The target is a DUF4352 domain-containing protein from Thermomonosporaceae: MRLSTRLATTAAALLLAAGALTGCSPLGGESSSAGARSGGSAGEAVAEGEPGFDNTGEPVTKGTFDSPIAPGAKVDIAIMGLKVRGRLATLLTQFTPRIPPGGEDNPNPYELNGRNGLGTSLIDPVNLKRYVVVKDSGGKELETHDIFTHIANNQTGNFSYTFAAPPENVKAVDVQIGSWPTFRNIPVER

The starting binder is a 122-residue nanobody: QVQLVESGGALVQPGGSLRLSCAASGFTVSSYSMRWYRQAPGKEREWVATISSGSDFTAYEDSVKGRFTISRDDARNTVYLQMNSLKPEDTAVYYCAKVNWGLGGGGFSSSWGQGTQVTVSS

Structure prediction before any mutation:
């Protein structure tokens, strides 16, 4: 549970975004900006007034994949980027469930992956090394929790994962999320 | 008020070269990651190149690696995309984007220009 991460930065950004909204109004994708309902996880999702990074940014790559949650279900997964800050690298992603009518209204990524943990990792093809999400001093993974964070069907949720930063000679990595095909050649933005 | 204006798109023959410009106002380009994207007719917008804030880090989509170079001129507050050895599949509207990382908030956003058309045709 990564409540501290949303607390420190989300509230500050909200107040600044109010002044800048006049410049950003013509973006498409209206359905995703307001629909980022608080993710479904009670603790993480209830921060009303949080500035909407309204999910209007364009990813580096995205795909639509089968989801084992239900027959005919899909999930859209987008890789927004991998940003290095100091000794850490944070992967930003978005999930959008596409579950047929009659299925789950408010899944989490664990359910979208067939009730298995995502095991999100980076694969460094230069040094043949795999990175797993780092843990804080209390043993908690620095990530958006895949069970406690819910996404309304057909709406987009943000998920982040923090890793040790790859060495500077690594310009790109592959990203593995759940049972889905590998996202290749994701730039390490420093 | 953030604004991005792309220019330099043109009709060019295969094997030719173009340099695209992205003039920015309302922010300092060196303070943000800047990206080029392109959108071919009937296709989704795809990432082409990135230049990171405050550094010389650059990265490219595989199909343009070795042919395209992203750069910036801080004095002119402008980002460039030098495109060499152009191919018909490079035909697209090219967009410059300012990237806002929402690392602590979990979000991500971009500010966009209106794009510039590049057409590679014999």
């Amino acid at each position: 549970m990564r409540l501290s991460t949303r607390l420190a930065t989300t509230a500050a950004a909200l107040l600044l975004a109010a002044g800048a909204l006049t410049g950003c109004s013509p973006l498409g994708g209206e359905s995703s900006s307001a629909g980022a309902r608080s993710g479904g996880s009670a603790g993480e999702a209830v921060a009303e007034g949080e500035p909407g990074f309204d999910n209007t940014g364009e990813p580096v790559t995205k795909g639509t994949f089968d989801s084992p949650i239900a027959p005919g279900a899909k999930v859209d997964i987008a890789i927004m980027g991998l940003k290095v800050r100091g000794r850490l690298a944070t992967l930003l992603t978005q999930f959008t469930p596409r579950i047929p009518p009659g299925g789950e209204d408010n899944p989490n990524p664990y359910e979208l992956n067939g009730r298995n943990g995502l095991g999100t990792s980076l694969i460094d093809p230069v040094n043949l090394k795999r990175y797993v999400v780092v843990k804080d001093s209390g043993g908690k993974e620095l990530e958006t929790h895949d069970i406690f964070t819910h996404i309304a069907n057909n709406q987009t949720g943000n998920f982040s994962y923090t890793f040790a930063a790859p060495p500077e000679n690594v310009k790109a990595v592959d990203v593995q999320i759940g049972s889905w095909p590998t996202f290749r050649n994701i730039p390490v933005e420093r | 008020q953030v604004q991005l204006v792309e220019s330099g798109g043109a009709l060019v023959q295969p094997g030719g070269s173009l340099r695209l410009s992205c003039a920015a106002s309302g922010f300092t380009v060196s303070s943000y990651s800047m990206r080029w994207y392109r959108q071919a007719p009937g296709k989704e917008r795809e990432w082409v190149a990135t230049i990171s804030s405050g550094s010389d880090f650059t990265a490219y989509e595989d199909s343009v690696k070795g042919r395209f170079t992203i750069s910036r001129d801080d004095a002119r507050n402008t980002v460039y995309l030098q495109m060499n050895s152009l191919k018909p599949e490079d035909t697209a509207v090219y967009y410059c984007a300012k990237v806002n990382w929402g690392l602590g908030g979990g979000g991500f956003s971009s500010s966009w220009g209106q794009g510039t058309q590049v057409t590679v045709s014999s």

The site spans target strands carrying Met80 to Arg85, Thr90 and Leu92, a loop from Gly52 to Pro59, and the chain's end, from Asn185 to Arg190. The binder's CDR3 lies across the strands, its CDR2 meets the chain's end, and its framework residues Tyr37 and Trp112 rest against target Glu58. Numbering runs sequentially along each chain, without an antibody scheme. All structures and binding effects here are computed predictions, not measurements. Each candidate is built on the best design so far, called the reference, and compared with it.

The first candidate, Phe57→Asp/Phe108→Met, is expected to enhance affinity and becomes the reference. In CDR2, Phe57 lies against target Lys171, Val188, Glu189 and Arg190, a highly charged setting for an aromatic ring. Asp57 instead forms salt bridges with Lys171 and Arg190. In CDR3, the flexible Met108 keeps the ring's contacts with target Gly57 and Met80 but gives up Leu92. The binder shifts, and its Trp101 now hydrogen-bonds to target Glu189. Better charge matching is a plausible cause, but neither swap can be credited alone.

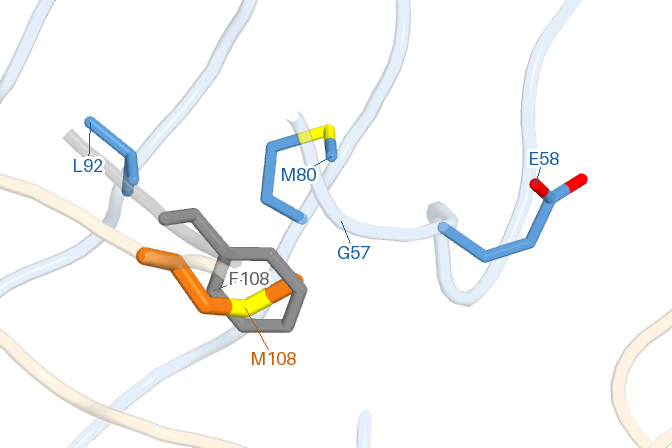
Phe108→Met is shown near target Gly57, Glu58, Met80 and Leu92, with the old side chain gray, the new one orange and target residues blue. Only one of the repeated predictions is pictured each time, with dashes for its possible hydrogen bonds; the text follows the consensus of the predictions, so the two can differ.

Asp57→Glu is predicted to be tolerated, with no clear change, so Asp57 stays. The binder moves, and the longer acid loses the salt bridges to target Lys171 and Arg190 and sits near the like-charged Glu168. Binder Met108 meanwhile gains a backbone hydrogen bond with target Gly57. That gain may offset the loss, or the salt bridges may matter less than they appear to.

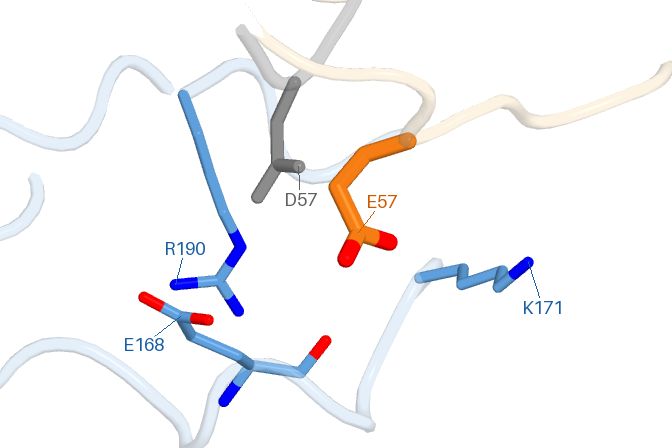
Asp57→Glu is shown with target Glu168, Lys171 and Arg190.

Arg35→Glu is predicted to be severely damaging. In the reference, this CDR1 arginine forms a salt bridge with target Glu189 and hydrogen-bonds to the backbone of target Glu58 and Met80. Glutamate cannot donate those bonds and would bring negative charge toward Glu189. The candidate has no reliable placement on the target, so this explanation rests on the old contacts.

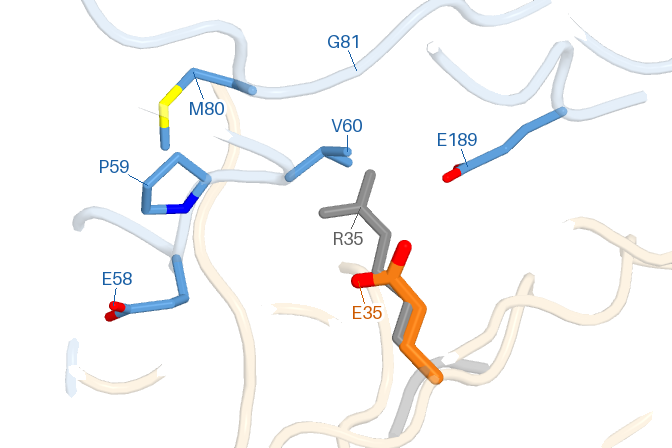
Arg35→Glu is laid onto the reference pose beside target Glu58, Met80 and Glu189.

Trp101→Arg underperforms in silico by a wide margin. The CDR3 tryptophan covers target Gly81, Leu82, Lys83 and Leu92 while hydrogen-bonding to Glu189. Arginine could in principle pair with that acid, but no convincing complex emerges. It probably cannot replace the broad ring lying against the strands.

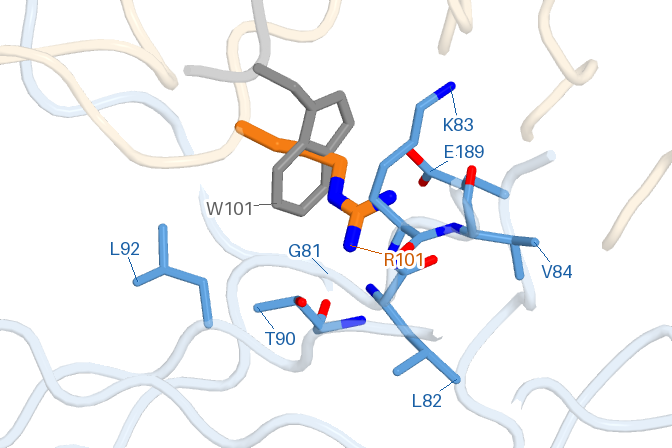
Trp101→Arg is laid onto the reference pose among target Gly81, Leu82, Lys83, Leu92 and Glu189.

Ser53→Trp is expected to hurt badly. This small CDR2 residue hydrogen-bonds to target Lys83 and to the backbone of Arg190. Tryptophan removes the hydroxyl and may be too large for the space, although the candidate's position is too uncertain to show a particular clash.

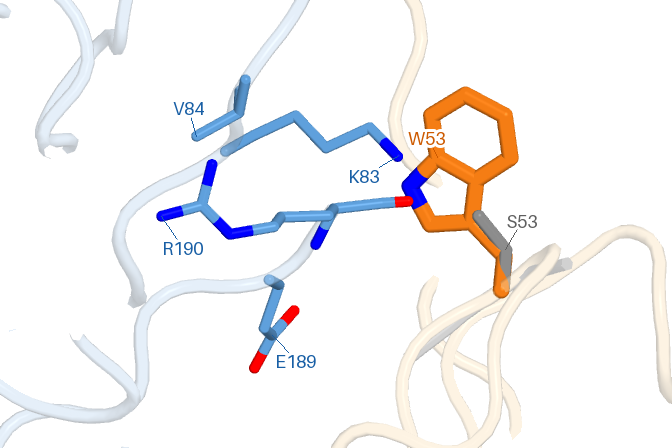
Ser53→Trp is placed on the reference pose near target Lys83, Val84, Glu189 and Arg190.

Next door, Ser52→Trp is predicted to diminish binding sharply. Ser52 sits against target Arg190 and hydrogen-bonds to its backbone. Tryptophan spreads along target Pro187 to Arg190 and bonds to the backbone of Val188 instead, and the binder is displaced. Its Met108 gains a backbone bond to target Asn55, but its Thr50, Ser53 and Asp57 lose contacts with target Pro187, Arg190 and Lys171, respectively. A residue can touch more of the target and still, it seems, cost its neighbors more than it adds.

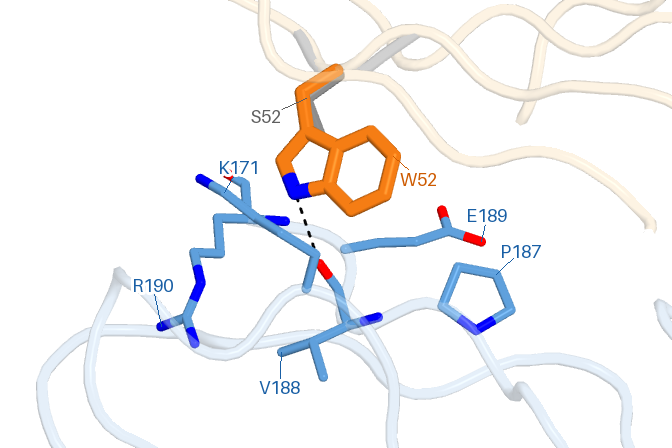
Ser52→Trp is shown with target Lys171 and Pro187 through Arg190.

Ser52→Ala is expected to reduce affinity. Alanine lacks the hydroxyl for bonding to the backbone of target Arg190, and in a shifted pose it only grazes Val188, Glu189 and Arg190. With a larger and a smaller replacement both faring worse, serine appears to offer a useful combination of compact size and hydrogen bonding.

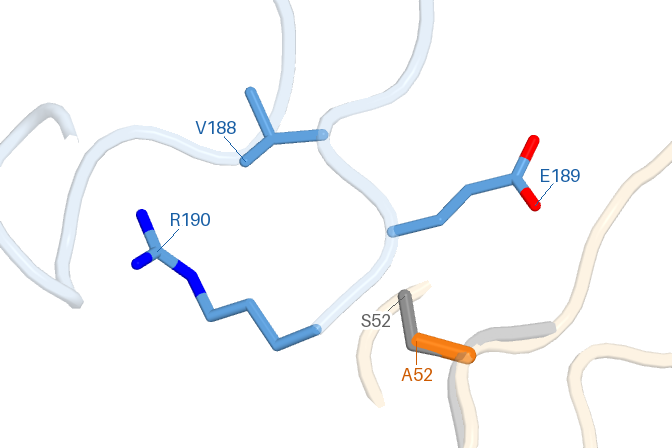
Ser52→Ala is shown beside target Val188, Glu189 and Arg190.

In CDR3, Ser109→Leu leaves predicted binding about the same and is not kept. Serine touches target Asn55, whereas leucine touches Thr56, and as the binder resettles its Met108 gains a backbone bond with target Gly57. This looks like an even trade along the target loop.

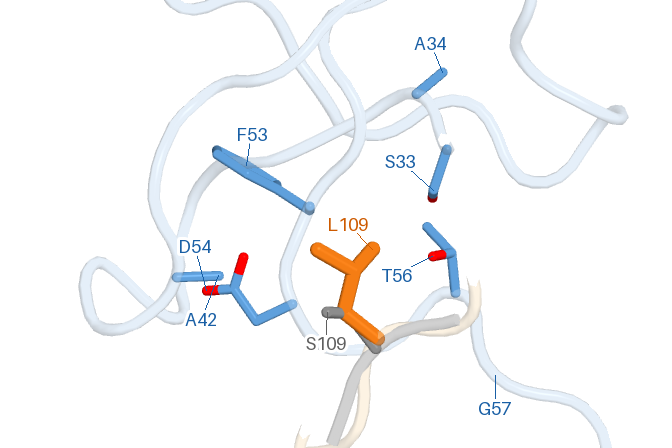
Ser109→Leu is shown near target Phe53, Asp54, Thr56 and Gly57.

With Trp101→Tyr, affinity is expected to fall steeply. Tyrosine is aromatic and can donate a hydrogen bond, yet the candidate finds no dependable binding position. Its smaller ring may be unable to cover target Gly81 to Lys83 and Leu92 while also reaching Glu189. Together with the arginine result, this suggests that tryptophan's particular shape matters.

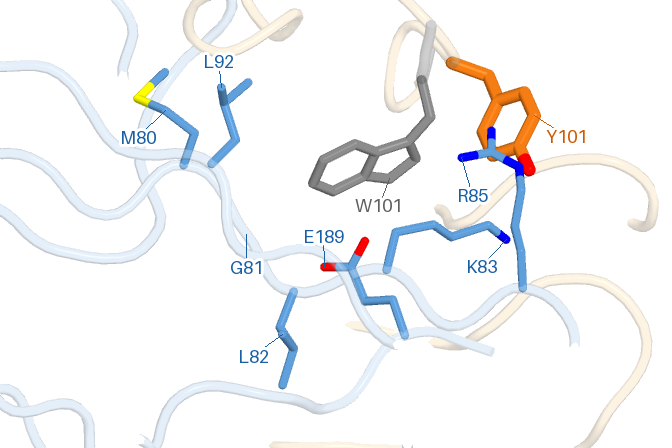
Trp101→Tyr is laid onto the reference pose with target Gly81, Leu82, Lys83, Leu92 and Glu189.

Arg35→Asp is predicted to be very damaging, and no trustworthy pose results. Like glutamate, aspartate would give up arginine's bonds to the backbone of target Glu58 and Met80 and face Glu189 with a like charge. Only acids have been tried here, so repulsion cannot be separated from the loss of arginine's reach and hydrogen bonds.

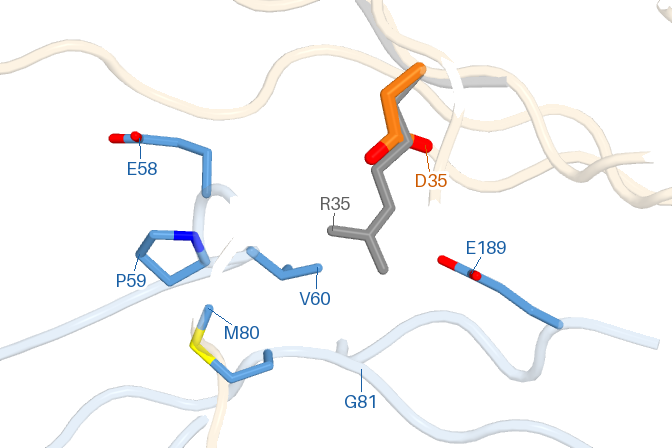
Arg35→Asp is placed on the reference pose near target Glu58, Met80 and Glu189.

Leu103→Pro is predicted to boost binding and is carried forward. In the starting design this CDR3 leucine lies against target Lys83, Thr90 and Leu92, but in the reference it merely brushes Arg85. Proline rests against target Glu50, its backbone hydrogen-bonds to Arg85, and the backbone of binder Gly104 gains a bond to Glu50. Because proline restricts backbone rotation, it may hold this glycine-rich loop in a shape that presents those groups to the target.

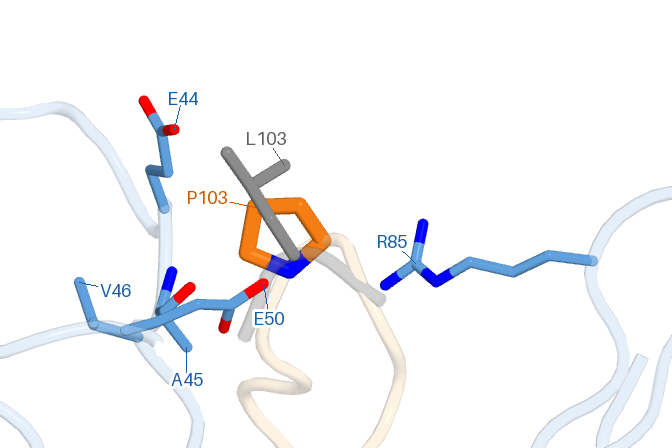
Leu103→Pro is shown with target Glu44, Val46, Glu50 and Arg85.

Gly107→Lys underperforms the new reference in silico. The glycine lightly touches target Phe53, Asn55 and Leu92, and lysine retains only a faint contact with Leu92. Binder Asp62 gains a salt bridge with target Arg184, but hydrogen bonds from binder Ser33 to target Glu189 and from binder Gly104 to target Glu50 disappear. The long side chain may disturb the loop without finding a partner of its own.

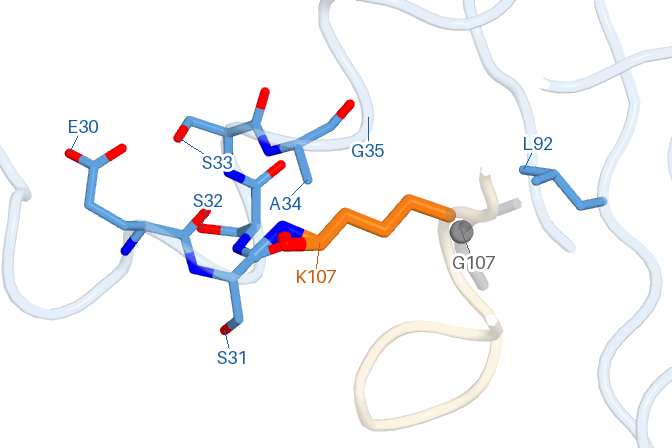
Gly107→Lys is shown with target Glu30 through Gly35 and Leu92.

Trp101→Tyr, now tried with Pro103 in place, is again expected to hurt greatly. The reference tryptophan still lies on target Gly81, Lys83 and Leu92 and bonds to Glu189, while the tyrosine candidate cannot be placed with confidence. The altered loop seems no less dependent on the larger ring.

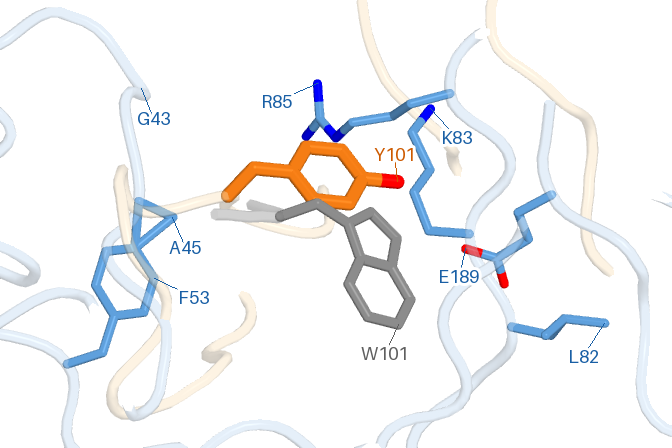
Trp101→Tyr is laid onto the reference pose near target Phe53, Leu82, Lys83, Arg85 and Glu189.

The pair Pro103→Trp/Gly105→Met is predicted to diminish binding. Trp103 has no stable contact to replace proline's with target Glu50 and Arg85. Met105 reaches target Ser160, where glycine only skims Arg85, Thr90 and Leu92. Binder Trp101, Gly102 and Gly104 lose their hydrogen bonds to target Glu189, Arg85 and Glu50, respectively. The loop's fit appears to suffer, though either swap could be responsible.

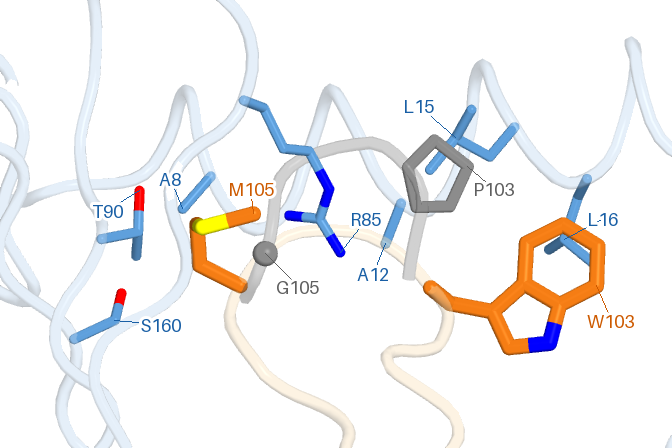
Pro103→Trp/Gly105→Met is shown with target residues including Arg85, Thr90 and Ser160.

Pro103→His/Gly106→Glu underperforms heavily in silico. Histidine finds no lasting partner, and Glu106 keeps only a slight touch on target Ser160, where glycine also approaches Thr90 and Leu92. The binder shifts, and its Gly104 loses the bond to target Glu50. Removing proline and replacing glycine could each change the loop's shape, and this candidate does not separate their effects.

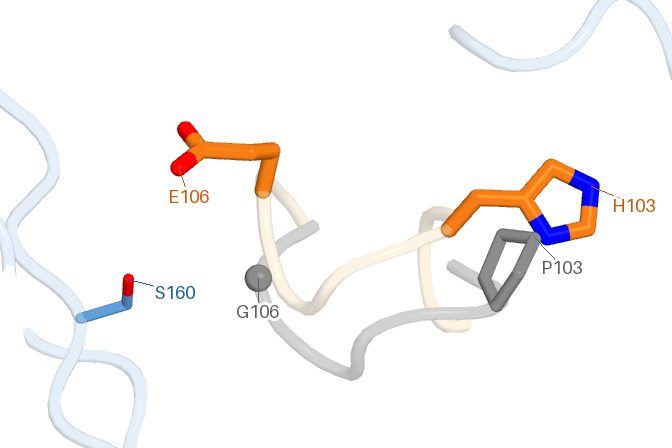
Pro103→His/Gly106→Glu is shown with target Ser160.

Ser110→Met is expected to help and joins the reference. Serine at this CDR3 position scarcely reaches target Gly57 and Glu58, while methionine settles against both. With no other contact changes apparent, the likely explanation is that a longer, flexible side chain fills unused space beside the target loop.

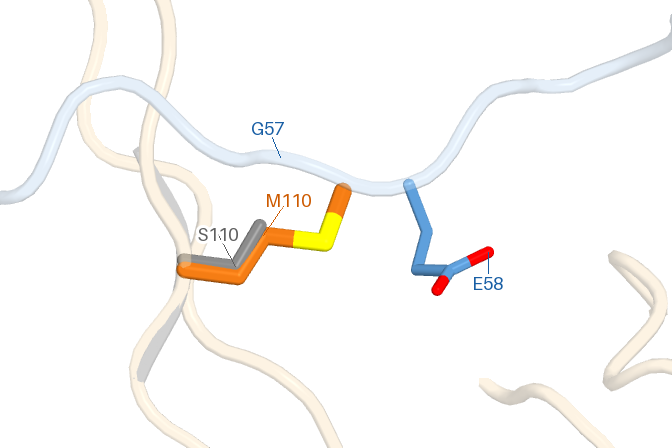
Ser110→Met is shown beside target Gly57 and Glu58.

Met108→Val is expected to reduce affinity. Valine preserves the backbone hydrogen bonds to target Asn55, Thr56 and Gly57 and the contact with Met80, but leans on Leu92 in place of Gly57. In the shifted pose, binder Gly104 gains a bond to target Thr90, while binder Ser33 loses its bond to Glu189 and Ser52 its packing against Arg190. The short, branched side chain may seat the binder less well at the target chain's end.

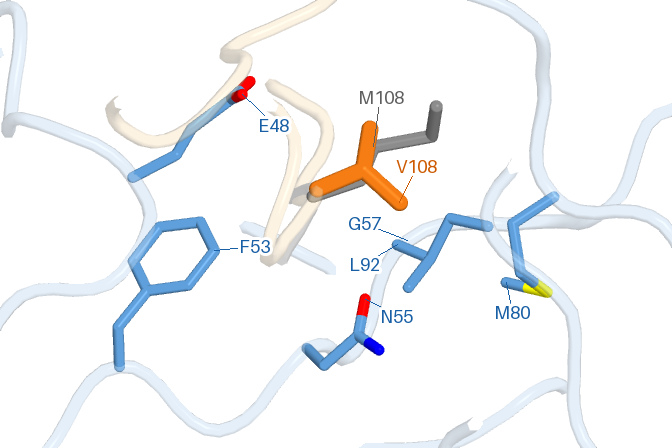
Met108→Val is shown near target Asn55, Gly57, Met80 and Leu92.

The best design overall carries Phe57→Asp/Leu103→Pro/Phe108→Met/Ser110→Met. It far outperforms the start in silico, and its interface is predicted with confidence.

Its sequence is: QVQLVESGGALVQPGGSLRLSCAASGFTVSSYSMRWYRQAPGKEREWVATISSGSDDTAYEDSVKGRFTISRDDARNTVYLQMNSLKPEDTAVYYCAKVNWGPGGGGMSMSWGQGTQVTVSS

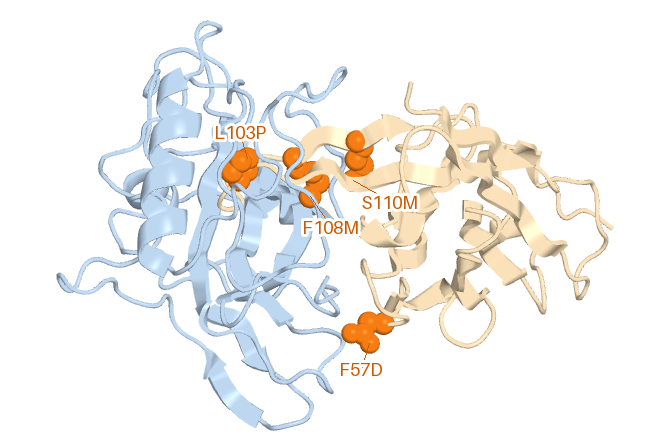
The whole final complex is shown with the target pale blue, the binder pale orange and the side chains that differ from the start as orange spheres.

The predictions favor a binder anchored around target Glu189. Binder Arg35 supplies a positive partner for that acid and donors for the target backbone, while Trp101 bonds to the same acid and lays a broad ring across the strands. Small hydroxyl side chains suit binder positions 52 and 53, beside the backbone of target Arg190. Asp57 complements target Lys171 and Arg190, although glutamate does about as well without those salt bridges.

In CDR3, the predictions favor proline at 103, perhaps for loop shape, since its direct contacts are not evident in the final complex. They also favor flexible, nonpolar methionines at 108 and 110, against target Gly57, Glu58 and Met80, while position 109 accepts serine or leucine. They argue against acids at 35, arginine or tyrosine at 101, tryptophan at 52 or 53, alanine at 52 and valine at 108. The binder's glycines at 105 to 107 appear best left free of long side chains, though only 107 is tested on its own.